# Antibody substitutions at the surface of ribosomal protein bS20

The target is bS20 from Chloroflexota, a protein of the small ribosomal subunit; the sequence used may cover only one domain. The binding site spans two helical segments and the loop between them, along with the end of the chain.

Target sequence: MPSLKSNRSQSNKYNVNLSIKTAIKSSITRLRNSVSAKDSAEETEKLLREASKVLDRAAKKNVIHKNNASRKKSRLQQLVNKSK

Starting antibody Fv, heavy and light variable domains: VH: QVQLQESGAELVRPGASVKLSCKASGYTSNRYNMNWVKQRPGQGLEWIGNIYLKDGETNYNQKFKDKATLTVDKSSNTAYIQLSSPTSEDSAVYYCTRGGSFGGYWGQGTTLTVSA VL: DIQLTQSPALMSASPGEKVTMTCSASSSITIVYWYQQKPRSSPKPWIYLTDSLVSGVPARFSGSGSGTSYSLTISSMEAEDAATYYCQQKYKGIATFGGGTKLELK

Predicted structure:
Amino acid sequence: MPSLKSNRSQSNKYNVNLSIKTAIKSSITRLRNSVSAKDSAEETEKLLREASKVLDRAAKKNVIHKNNASRKKSRLQQLVNKSK
Amino acid sequence: QVQLQESGAELVRPGASVKLSCKASGYTSNRYNMNWVKQRPGQGLEWIGNIYLKDGETNYNQKFKDKATLTVDKSSNTAYIQLSSPTSEDSAVYYCTRGGSFGGYWGQGTTLTVSA
Amino acid sequence: DIQLTQSPALMSASPGEKVTMTCSASSSITIVYWYQQKPRSSPKPWIYLTDSLVSGVPARFSGSGSGTSYSLTISSMEAEDAATYYCQQKYKGIATFGGGTKLELK
């Protein structure tokens, strides 16, 4: 059986990764809702920057691959551009 | 930087249609929704609806669909609300508001009084 | 339509007290906005994007929440904080305001 320390470390890593994945989903959902609601360009661009920041952080912490982060950022930028 | 200037206070008789305006000035695009909000004396905020300045597309609170008509003049960045068949229940302050950087912008409010 | 319920409707606090008021949504939402309104004045943007303070809002204010439960907190009550606070959400072009929380100085 793994040690008590090893189980706590794995649980903490899992919780951190879940938190980061939740932040990714949340930031993307907020941006999509803003675009759908025809929010001002200022609001939508701020949310795009926040989603990009969350995606870059996730890649830096190896929660997602950097290529996935780049692809998602590109798709979100395209979504914002279409709404313009 | 962005400022919303609303038209002046109005006193109208019941049934006399009234049109209020909200002009956006400062640096702004026309790619935003202008919202209208009603507040009766001592009461909370009620969202009436919005209109997208670029294309005039509207969304209405179902409660106000038969009361309010929202329009825009794109060339002057001015939004309008027209209230049909006003009654004393329409006496309120009417605000225009939009989102934006820094949490958005509100007009100063237009007081509408519908006389008995 | 999404309904927002603010609690409490009325509260008072002494200077220095911590104040927390809530905004509950009838279904899950993603962003809440907060407005401060004083008598005979238009509402003022106060907190946007759930937790971002509008420029000029004192650092003692904070916003938090997710899903159906959101809150505005004042870490230490000041006399000028007495006002009515409204929460708002926007979804698919429709906006909804809460009923307001009136905060009085005790």

Every structure and effect described here comes from computation, and none from a binding experiment. Antibody residues carry the prefix H: or L: and are numbered sequentially along each chain, not by an antibody numbering scheme. Residues without a prefix belong to the target. Each candidate is made from, and compared with, the best design up to that point, called the parent sequence.

In the starting model, CDR-H2 surrounds Lys38, CDR-H1 reaches Ala37, Ser40 and Lys84, and CDR-H3 meets Glu42. The light chain lies against Arg30, Asn33, Lys46 and Leu47, and pairs with Asp39 and Glu43.

## CDR-H2 and the loop around Lys38

The first candidate carries H:Y52M, which replaces a tyrosine resting against the target's Lys38. The substitution is predicted to be harmful, and the antibody can no longer be placed reliably on the target. A flat ring gives a lysine side chain a broad surface to lie on, which flexible methionine may not reproduce.

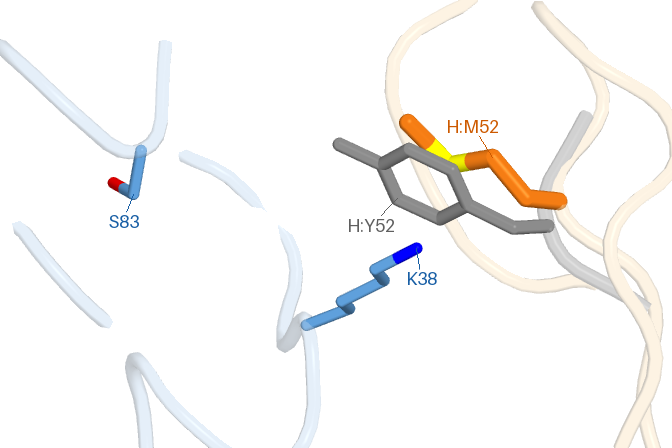
H:Y52M near target Lys38 and Ser83, with the variant laid onto the parent's pose; in the close-ups the old side chain is gray, the new one orange and target residues blue. Each close-up shows one of several predicted models, with close polar atoms joined by dashes; the discussion ignores those that don't recur across predictions.

Candidate 2 combines H:Y52I with L:T30I. In the parent sequence, H:Tyr52 contacts Lys38 and L:Thr30 contacts Arg30. Computed binding goes down. H:Ile52 still meets Lys38, and L:Ile30 reaches Arg30, Leu47 and Glu50, but the pose shifts. H:Asp55 and H:Glu57 lose their salt bridges to Lys38, and H:Arg31 moves its hydrogen bond from the backbone of Lys84 to that of Asp39. The disturbance around Lys38 may outweigh the added packing, although the two substitutions cannot be judged separately.

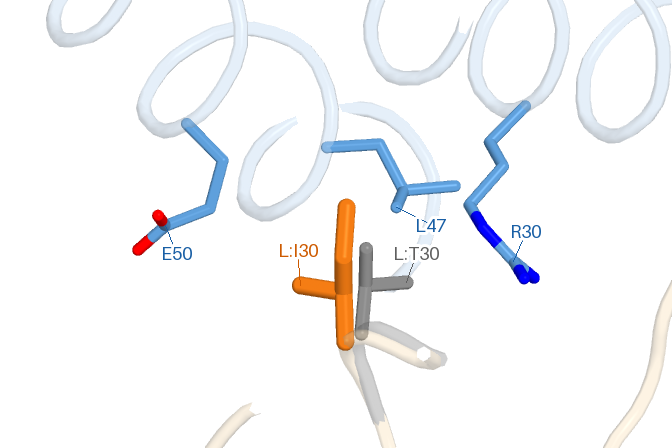
L:T30I with target Arg30, Leu47 and Glu50, the parent laid onto the new pose.

Candidate 3 brings together H:Y52F, H:K54Y, H:R98N and H:G99N. Besides the contact of H:Tyr52 with Lys38, these positions supply a salt bridge from H:Arg98 to Glu42 and a faint approach of H:Gly99 to Ser40 and Glu43; H:Lys54 has no lasting contact. The set is predicted to be harmless, though it brings no gain.

H:Phe52 stays against Lys38, H:Tyr54 remains unengaged, and the asparagines only graze the target. In a shifted pose, H:Tyr27 meets Ser40, the H:Thr28 backbone bonds to Glu42, and H:Asn33 forms a backbone-to-backbone hydrogen bond with Lys38. These gains may offset the loss of the Glu42 salt bridge and of the links from H:Arg31 to the Lys84 backbone, H:Asp55 to Lys38 and L:Ile31 to Leu47. The tyrosine hydroxyl at position 52 appears dispensable in this setting.

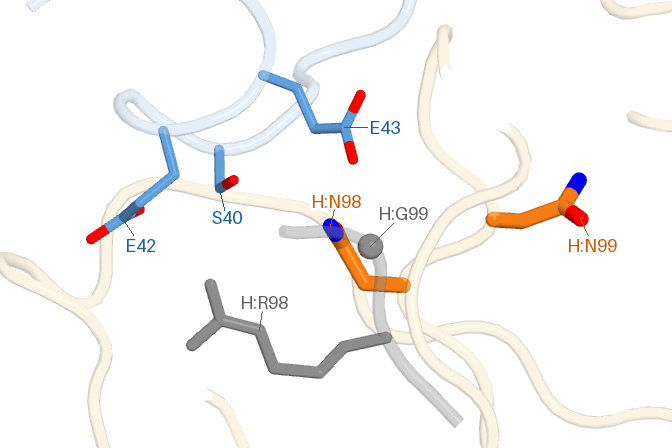
H:R98N and H:G99N beside target Ser40, Glu42 and Glu43.

## The acidic patch and the target's C-terminus

In candidate 4, L:Y33D replaces a tyrosine at the fringe of Glu43, and L:K90Q replaces a lysine that forms salt bridges with Asp39 and Glu43. This is expected to be a much weaker binder, and no dependable arrangement of the complex emerges. Removing a positive charge and adding a negative one beside these carboxylates probably turns attraction into repulsion.

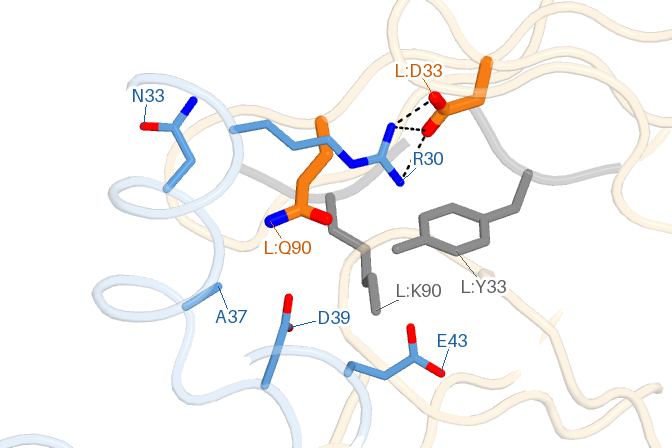
L:K90Q and L:Y33D with target Arg30, Asn33, Ala37, Asp39 and Glu43.

Candidate 5 pairs H:R31E with L:K92H. H:Arg31 lies along the terminal Lys84 and hydrogen-bonds to its backbone, while L:Lys92 only brushes Ser36 and Ala37. The predicted effect is strongly negative, with the antibody's position again uncertain. Glutamate cannot donate the hydrogen bond that arginine does, and both substitutions make the antibody less positive near an acidic part of the target. Either could contribute.

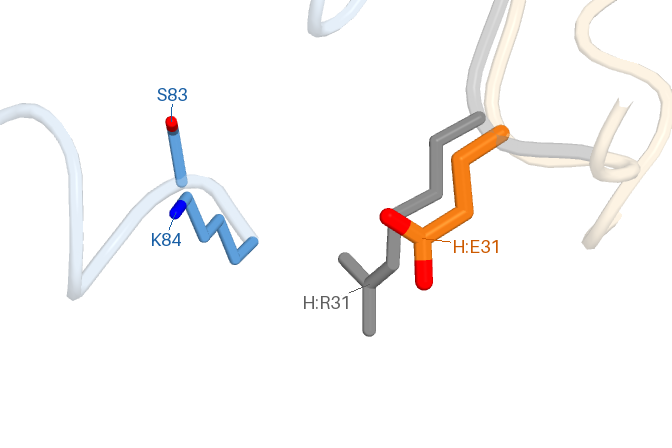
H:R31E near target Ser83 and Lys84, with the variant laid onto the parent's pose.

## CDR-H3 and CDR-L1 along the helices

Candidate 6 rewrites part of CDR-H3 with H:R98N, H:G99T and H:G100S, and adds L:I31L. The old arginine pairs with Glu42, the glycines sit loosely near Ser40 and Glu43 (H:Gly100 also near Glu42), and L:Ile31 covers Arg30 and Leu47. Together the substitutions are expected to hurt.

H:Ser100 settles against Asp39 and Ser40, with backbone hydrogen bonding to Ser40, and L:Ser52 gains a hydrogen bond to Lys46. L:Leu31 keeps the isoleucine's partners. However, H:Asn98 is disengaged, H:Thr99 hardly reaches Glu43, and L:Tyr48 leaves Lys46. The lost salt bridge is a doubtful sole explanation, since candidate 3 also carries H:R98N; replacing both glycines may strain the loop.

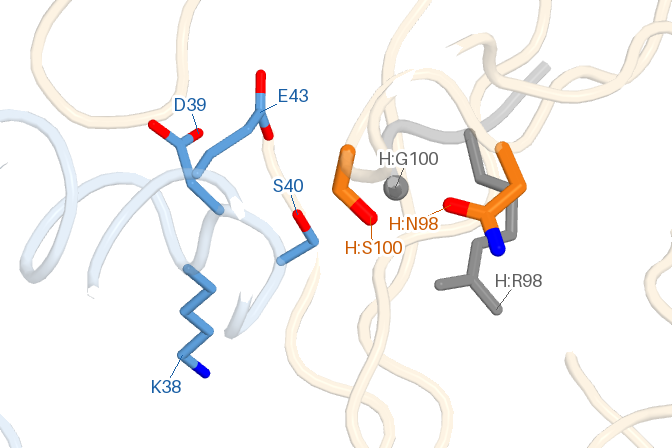
H:G100S and H:R98N with target Lys38, Asp39, Ser40 and Glu43, the parent laid onto the new pose.

Candidate 7 tests H:S101N alone, at a serine lying against Glu42. Computed binding stays about level. Asparagine keeps the same contact, so one small, neutral polar side chain seems to serve as well as the other.

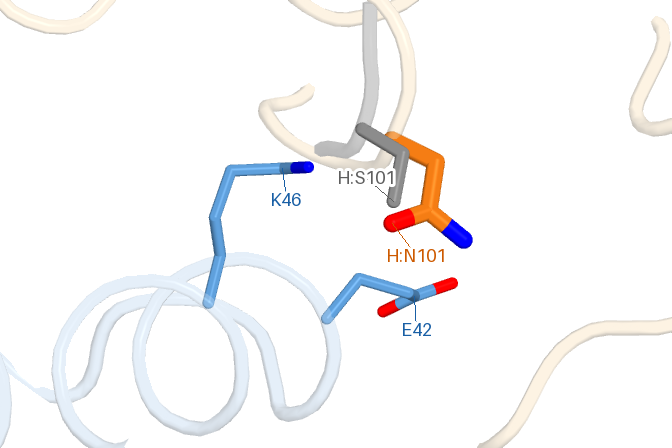
H:S101N beside target Glu42 and Lys46.

Candidate 8 carries L:I31D, exchanging the isoleucine that covers Arg30 and Leu47 for an acid. The substitution is predicted to be helpful, and this candidate becomes the parent sequence.

L:Asp31 forms a salt bridge with Arg30. The neighboring contacts also reorganize: H:Ser101 hydrogen-bonds to Asp39 and H:Phe102 moves against Glu43 and Lys46, while L:Tyr48 releases Lys46 and L:Leu49 releases Lys46 and Leu47. The likely reason for the gain is that a carboxylate complements the charged tip of the arginine, where isoleucine offers only nonpolar contact. The closer engagement of CDR-H3 may add to it.

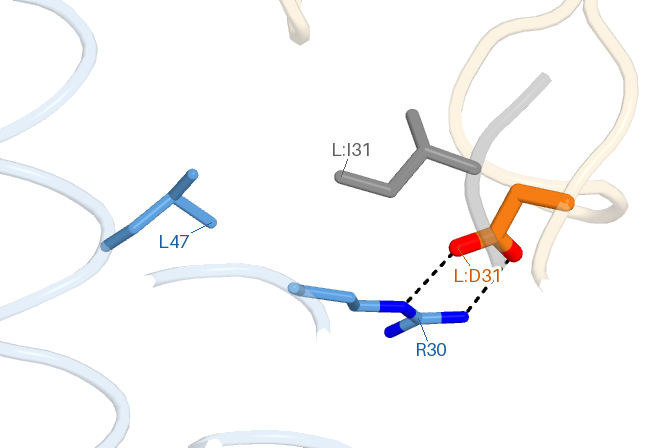
L:I31D with target Arg30 and Leu47.

## Heavy-chain loops and the edge of CDR-L1

Candidate 9 introduces H:Y52H at the tyrosine on Lys38 and H:G99P at a glycine just within reach of Glu43. The predicted effect is neutral, so the parent sequence is retained. Histidine preserves the Lys38 contact, proline skims Ser40 and Glu43, and H:Ser101 loses its hydrogen bond to Asp39. As with phenylalanine, an aromatic ring appears sufficient at position 52.

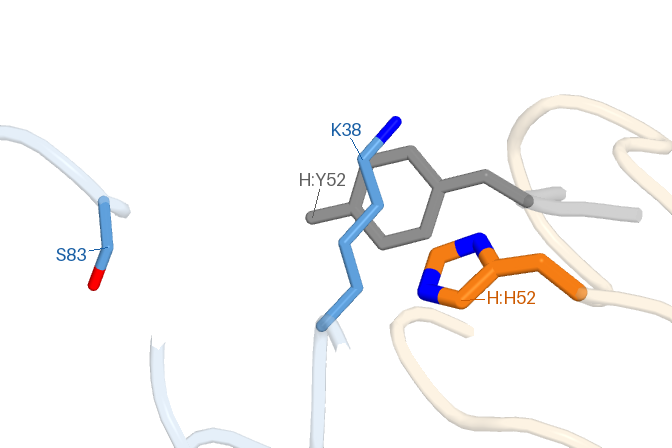
H:Y52H near target Lys38 and Ser83.

Candidate 10 combines H:R31K with L:T30Q. H:Arg31 still holds Lys84 through packing and a hydrogen bond to its backbone, and L:Thr30 now hydrogen-bonds to Asn33. This candidate is expected to be a stronger binder, and both substitutions are carried forward.

L:Gln30 hydrogen-bonds to Ser26 and lies along Thr29 and Arg30, while the H:Ser101 backbone gains a hydrogen bond to Glu43. H:Lys31 keeps a positive charge but has only slight contact with Ser40 and Lys84. The longer reach of glutamine along the helix is a plausible source of the gain, though neither substitution is tested alone. A firm hold on Lys84 seems unnecessary.

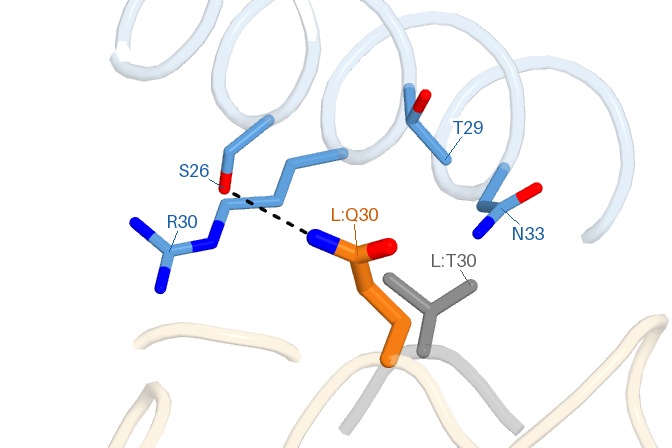
L:T30Q with target Ser26, Thr29, Arg30 and Asn33.

Candidate 11 places proline at an aspartate that forms a salt bridge with Lys38, through H:D55P. Computed binding falls. H:Pro55 scarcely reaches the lysine, the H:Ser101 backbone loses its bond to Glu43, and L:Gln30 no longer rests on Arg30. Losses this far away suggest that proline alters the loop and the seating of the antibody, beyond removing a charge.

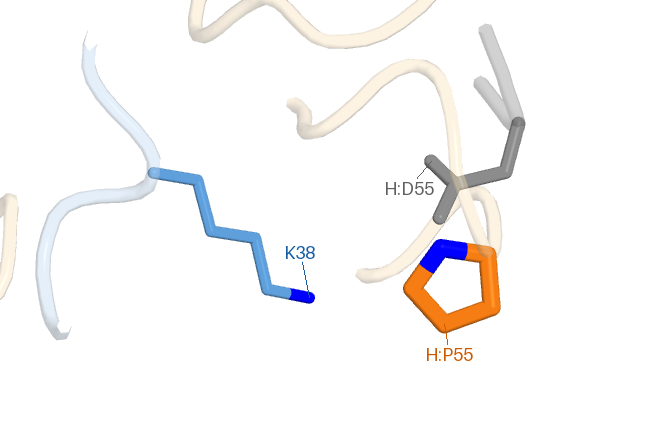
H:D55P beside target Lys38.

## Arg30 and the loops around it

Candidate 12 carries H:K31R, H:S101D, L:D31H and L:L49S. In the parent sequence, H:Lys31 lightly contacts Ser40 and Lys84, and the H:Ser101 backbone bonds to Glu43. L:Asp31 pairs with Arg30, which L:Leu49 also holds by packing and a backbone hydrogen bond. The combination is predicted to be very harmful.

The pose shifts, leaving L:His31 on Asn33, L:Ser49 marginally near Arg30 and Asn33, and H:Asp101 marginally near Glu42 and Lys46. H:Arg31 engages Ala41, H:Tyr32 meets Ser40, H:Arg98 pairs with Glu42 and L:Tyr33 bonds to Asp39. Meanwhile H:Asn33 loses Ala37, and H:Tyr52 and H:Asp55 lose Lys38. The new contacts apparently cannot make up for loosening both Arg30 and Lys38, and an aspartate facing the acidic patch may add a penalty.

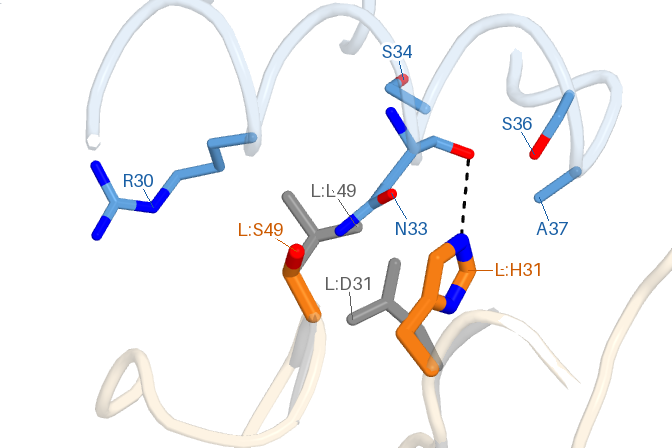
L:D31H and L:L49S with target Arg30, Asn33, Ser34, Ser36 and Ala37, the parent laid onto the new pose.

Candidate 13 consists of H:Y32F, H:E57M, L:D31L and L:L49E. H:Tyr32 is at the margin of Lys38, H:Glu57 forms a salt bridge with that lysine, and L:Asp31 and L:Leu49 hold Arg30. Computed binding goes down sharply, and the modelled complex is too uncertain to assign contacts. Nonpolar residues replace acidic partners of both Lys38 and Arg30, a likely cost that the glutamate at light-chain position 49 does not appear to repay.

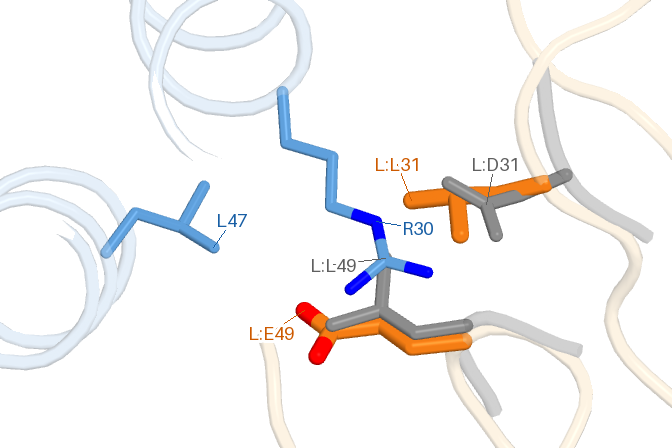
L:L49E and L:D31L near target Arg30 and Leu47, with the variant laid onto the parent's pose.

Candidate 14 has H:Y27R, H:Y32R, H:S101G and L:L49F. H:Tyr27 grazes Ser40 and Glu42, H:Tyr32 grazes Lys38, the H:Ser101 backbone bonds to Glu43, and L:Leu49 holds Arg30. These substitutions are expected to hurt considerably.

H:Arg27 finds no stable partner, H:Arg32 lies on Ser40, and H:Gly101 has only weak contact with Asp39 and Glu43. L:Phe49 covers Arg30 and Leu47 without the backbone hydrogen bond. H:Asn33 gains contact with Lys38, but H:Asp55 loses its salt bridge there and L:Gln30 slips off Arg30. Extra positive charge near Lys38 or a looser CDR-H3 could be responsible; the contacts do not single out a cause.

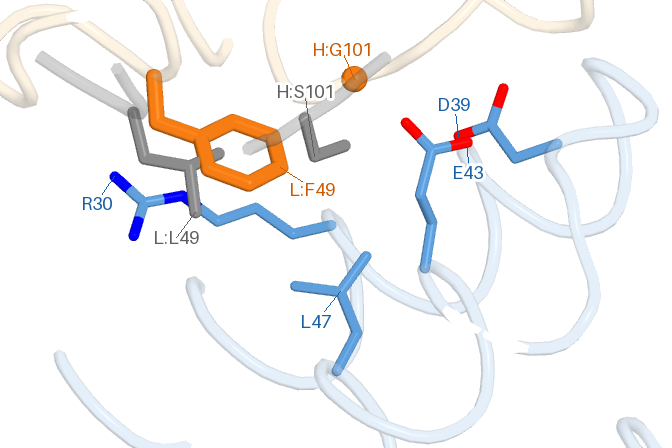
L:L49F and H:S101G with target Arg30, Asp39, Glu43 and Leu47.

## The Lys38 loop and the periphery of the interface

Candidate 15 makes only H:Y52Q, at the tyrosine against Lys38. It is expected to be a far weaker binder. Glutamine still touches the lysine, but H:Asp55 loses its salt bridge. This modest change in contacts hardly explains so large an effect. Across the series, however, candidates with methionine, isoleucine or glutamine here all decline, while those with phenylalanine or histidine hold level, which points to the ring itself.

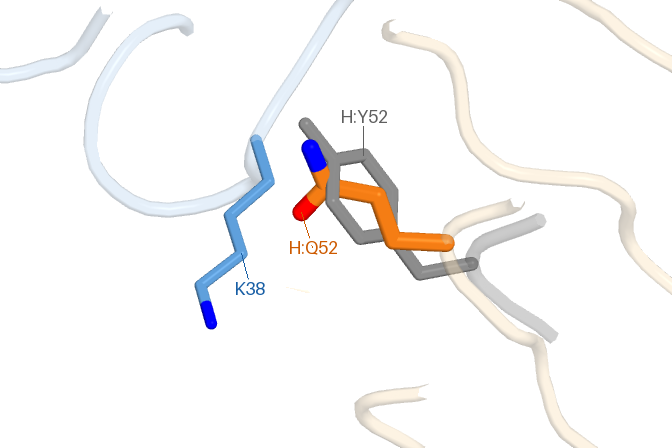
H:Y52Q beside target Lys38.

In candidate 16, H:Y32V shrinks a tyrosine that has little contact with Lys38. The substitution is predicted to be harmless and is not kept. Valine sits loosely near Lys38 and Ser40, and the H:Asp55 salt bridge again disappears. Neither that salt bridge nor a ring at position 32 seems essential.

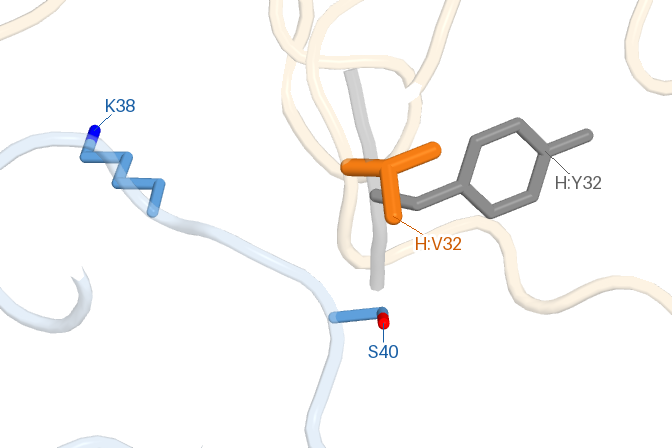
H:Y32V near target Lys38 and Ser40.

Candidate 17 combines H:S29F, H:G103D, L:D51N and L:A95P, all at positions without persistent target contact. The predicted effect is positive, and the candidate replaces the parent sequence.

The new side chains also stay clear of the target. Elsewhere, H:Tyr32 settles on Ser40, and L:Tyr91 rests on Ala37 and hydrogen-bonds to Asp39. The H:Asp55 salt bridge and the backbone bond from L:Leu49 to Arg30 are lost. The benefit is presumably indirect, perhaps through loop shape, and cannot be assigned to any one substitution.

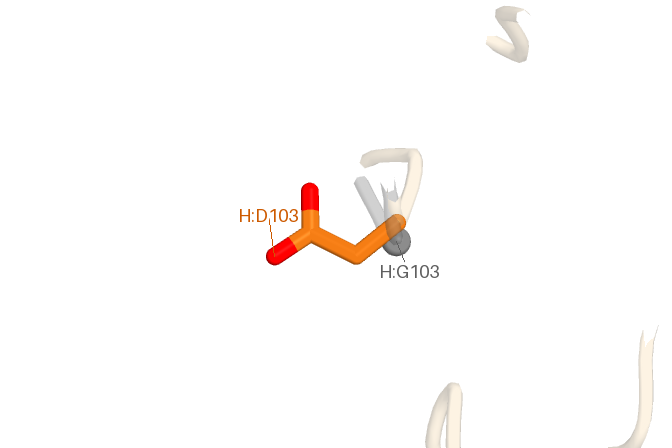
H:G103D, with no target residue close enough to be drawn.

## The resulting interface

Candidate 17 is the best design overall. It is predicted to bind far better than the starting antibody, with a confidently modelled interface. It carries H:S29F, H:R31K, H:G103D, L:T30Q, L:I31D, L:D51N and L:A95P.

Final sequence: VH: QVQLQESGAELVRPGASVKLSCKASGYTFNKYNMNWVKQRPGQGLEWIGNIYLKDGETNYNQKFKDKATLTVDKSSNTAYIQLSSPTSEDSAVYYCTRGGSFDGYWGQGTTLTVSA VL: DIQLTQSPALMSASPGEKVTMTCSASSSIQDVYWYQQKPRSSPKPWIYLTNSLVSGVPARFSGSGSGTSYSLTISSMEAEDAATYYCQQKYKGIPTFGGGTKLELK

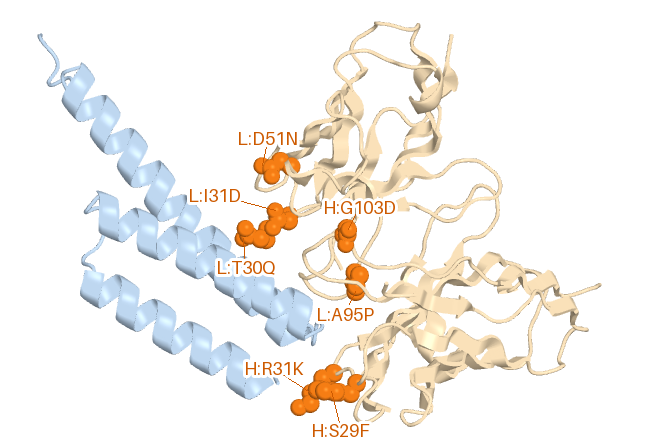
The whole final complex, with the target pale blue, the antibody pale orange and side chains that differ from the start as orange spheres.

The predictions favor a binder that holds both Arg30 and Lys38. At Arg30, they favor an acid at L:31, supported by leucine at L:49 and by glutamine at L:30, which extends to Ser26 and Thr29. At Lys38, they favor an aromatic ring at H:52, with H:Glu57 retained as a charge partner. Around these anchors, H:Asn33 bonds to the Ala37 backbone, H:Tyr32 rests on Ser40, and L:Tyr91 covers Asn33 and Ala37 while bonding to Asp39. In CDR-H3, a small neutral polar residue at H:101 and phenylalanine at H:102 present their backbone to Glu43 and contact Leu47, with the phenylalanine also covering Lys46.

The predictions disfavor nonaromatic residues at H:52 and proline at H:55. On the evidence of combined substitutions, they also disfavor removing the acidic partners of Arg30 and Lys38, or making the antibody more negative opposite Asp39, Glu42 and Glu43. Added contacts elsewhere are not expected to help when they come at the expense of the anchors.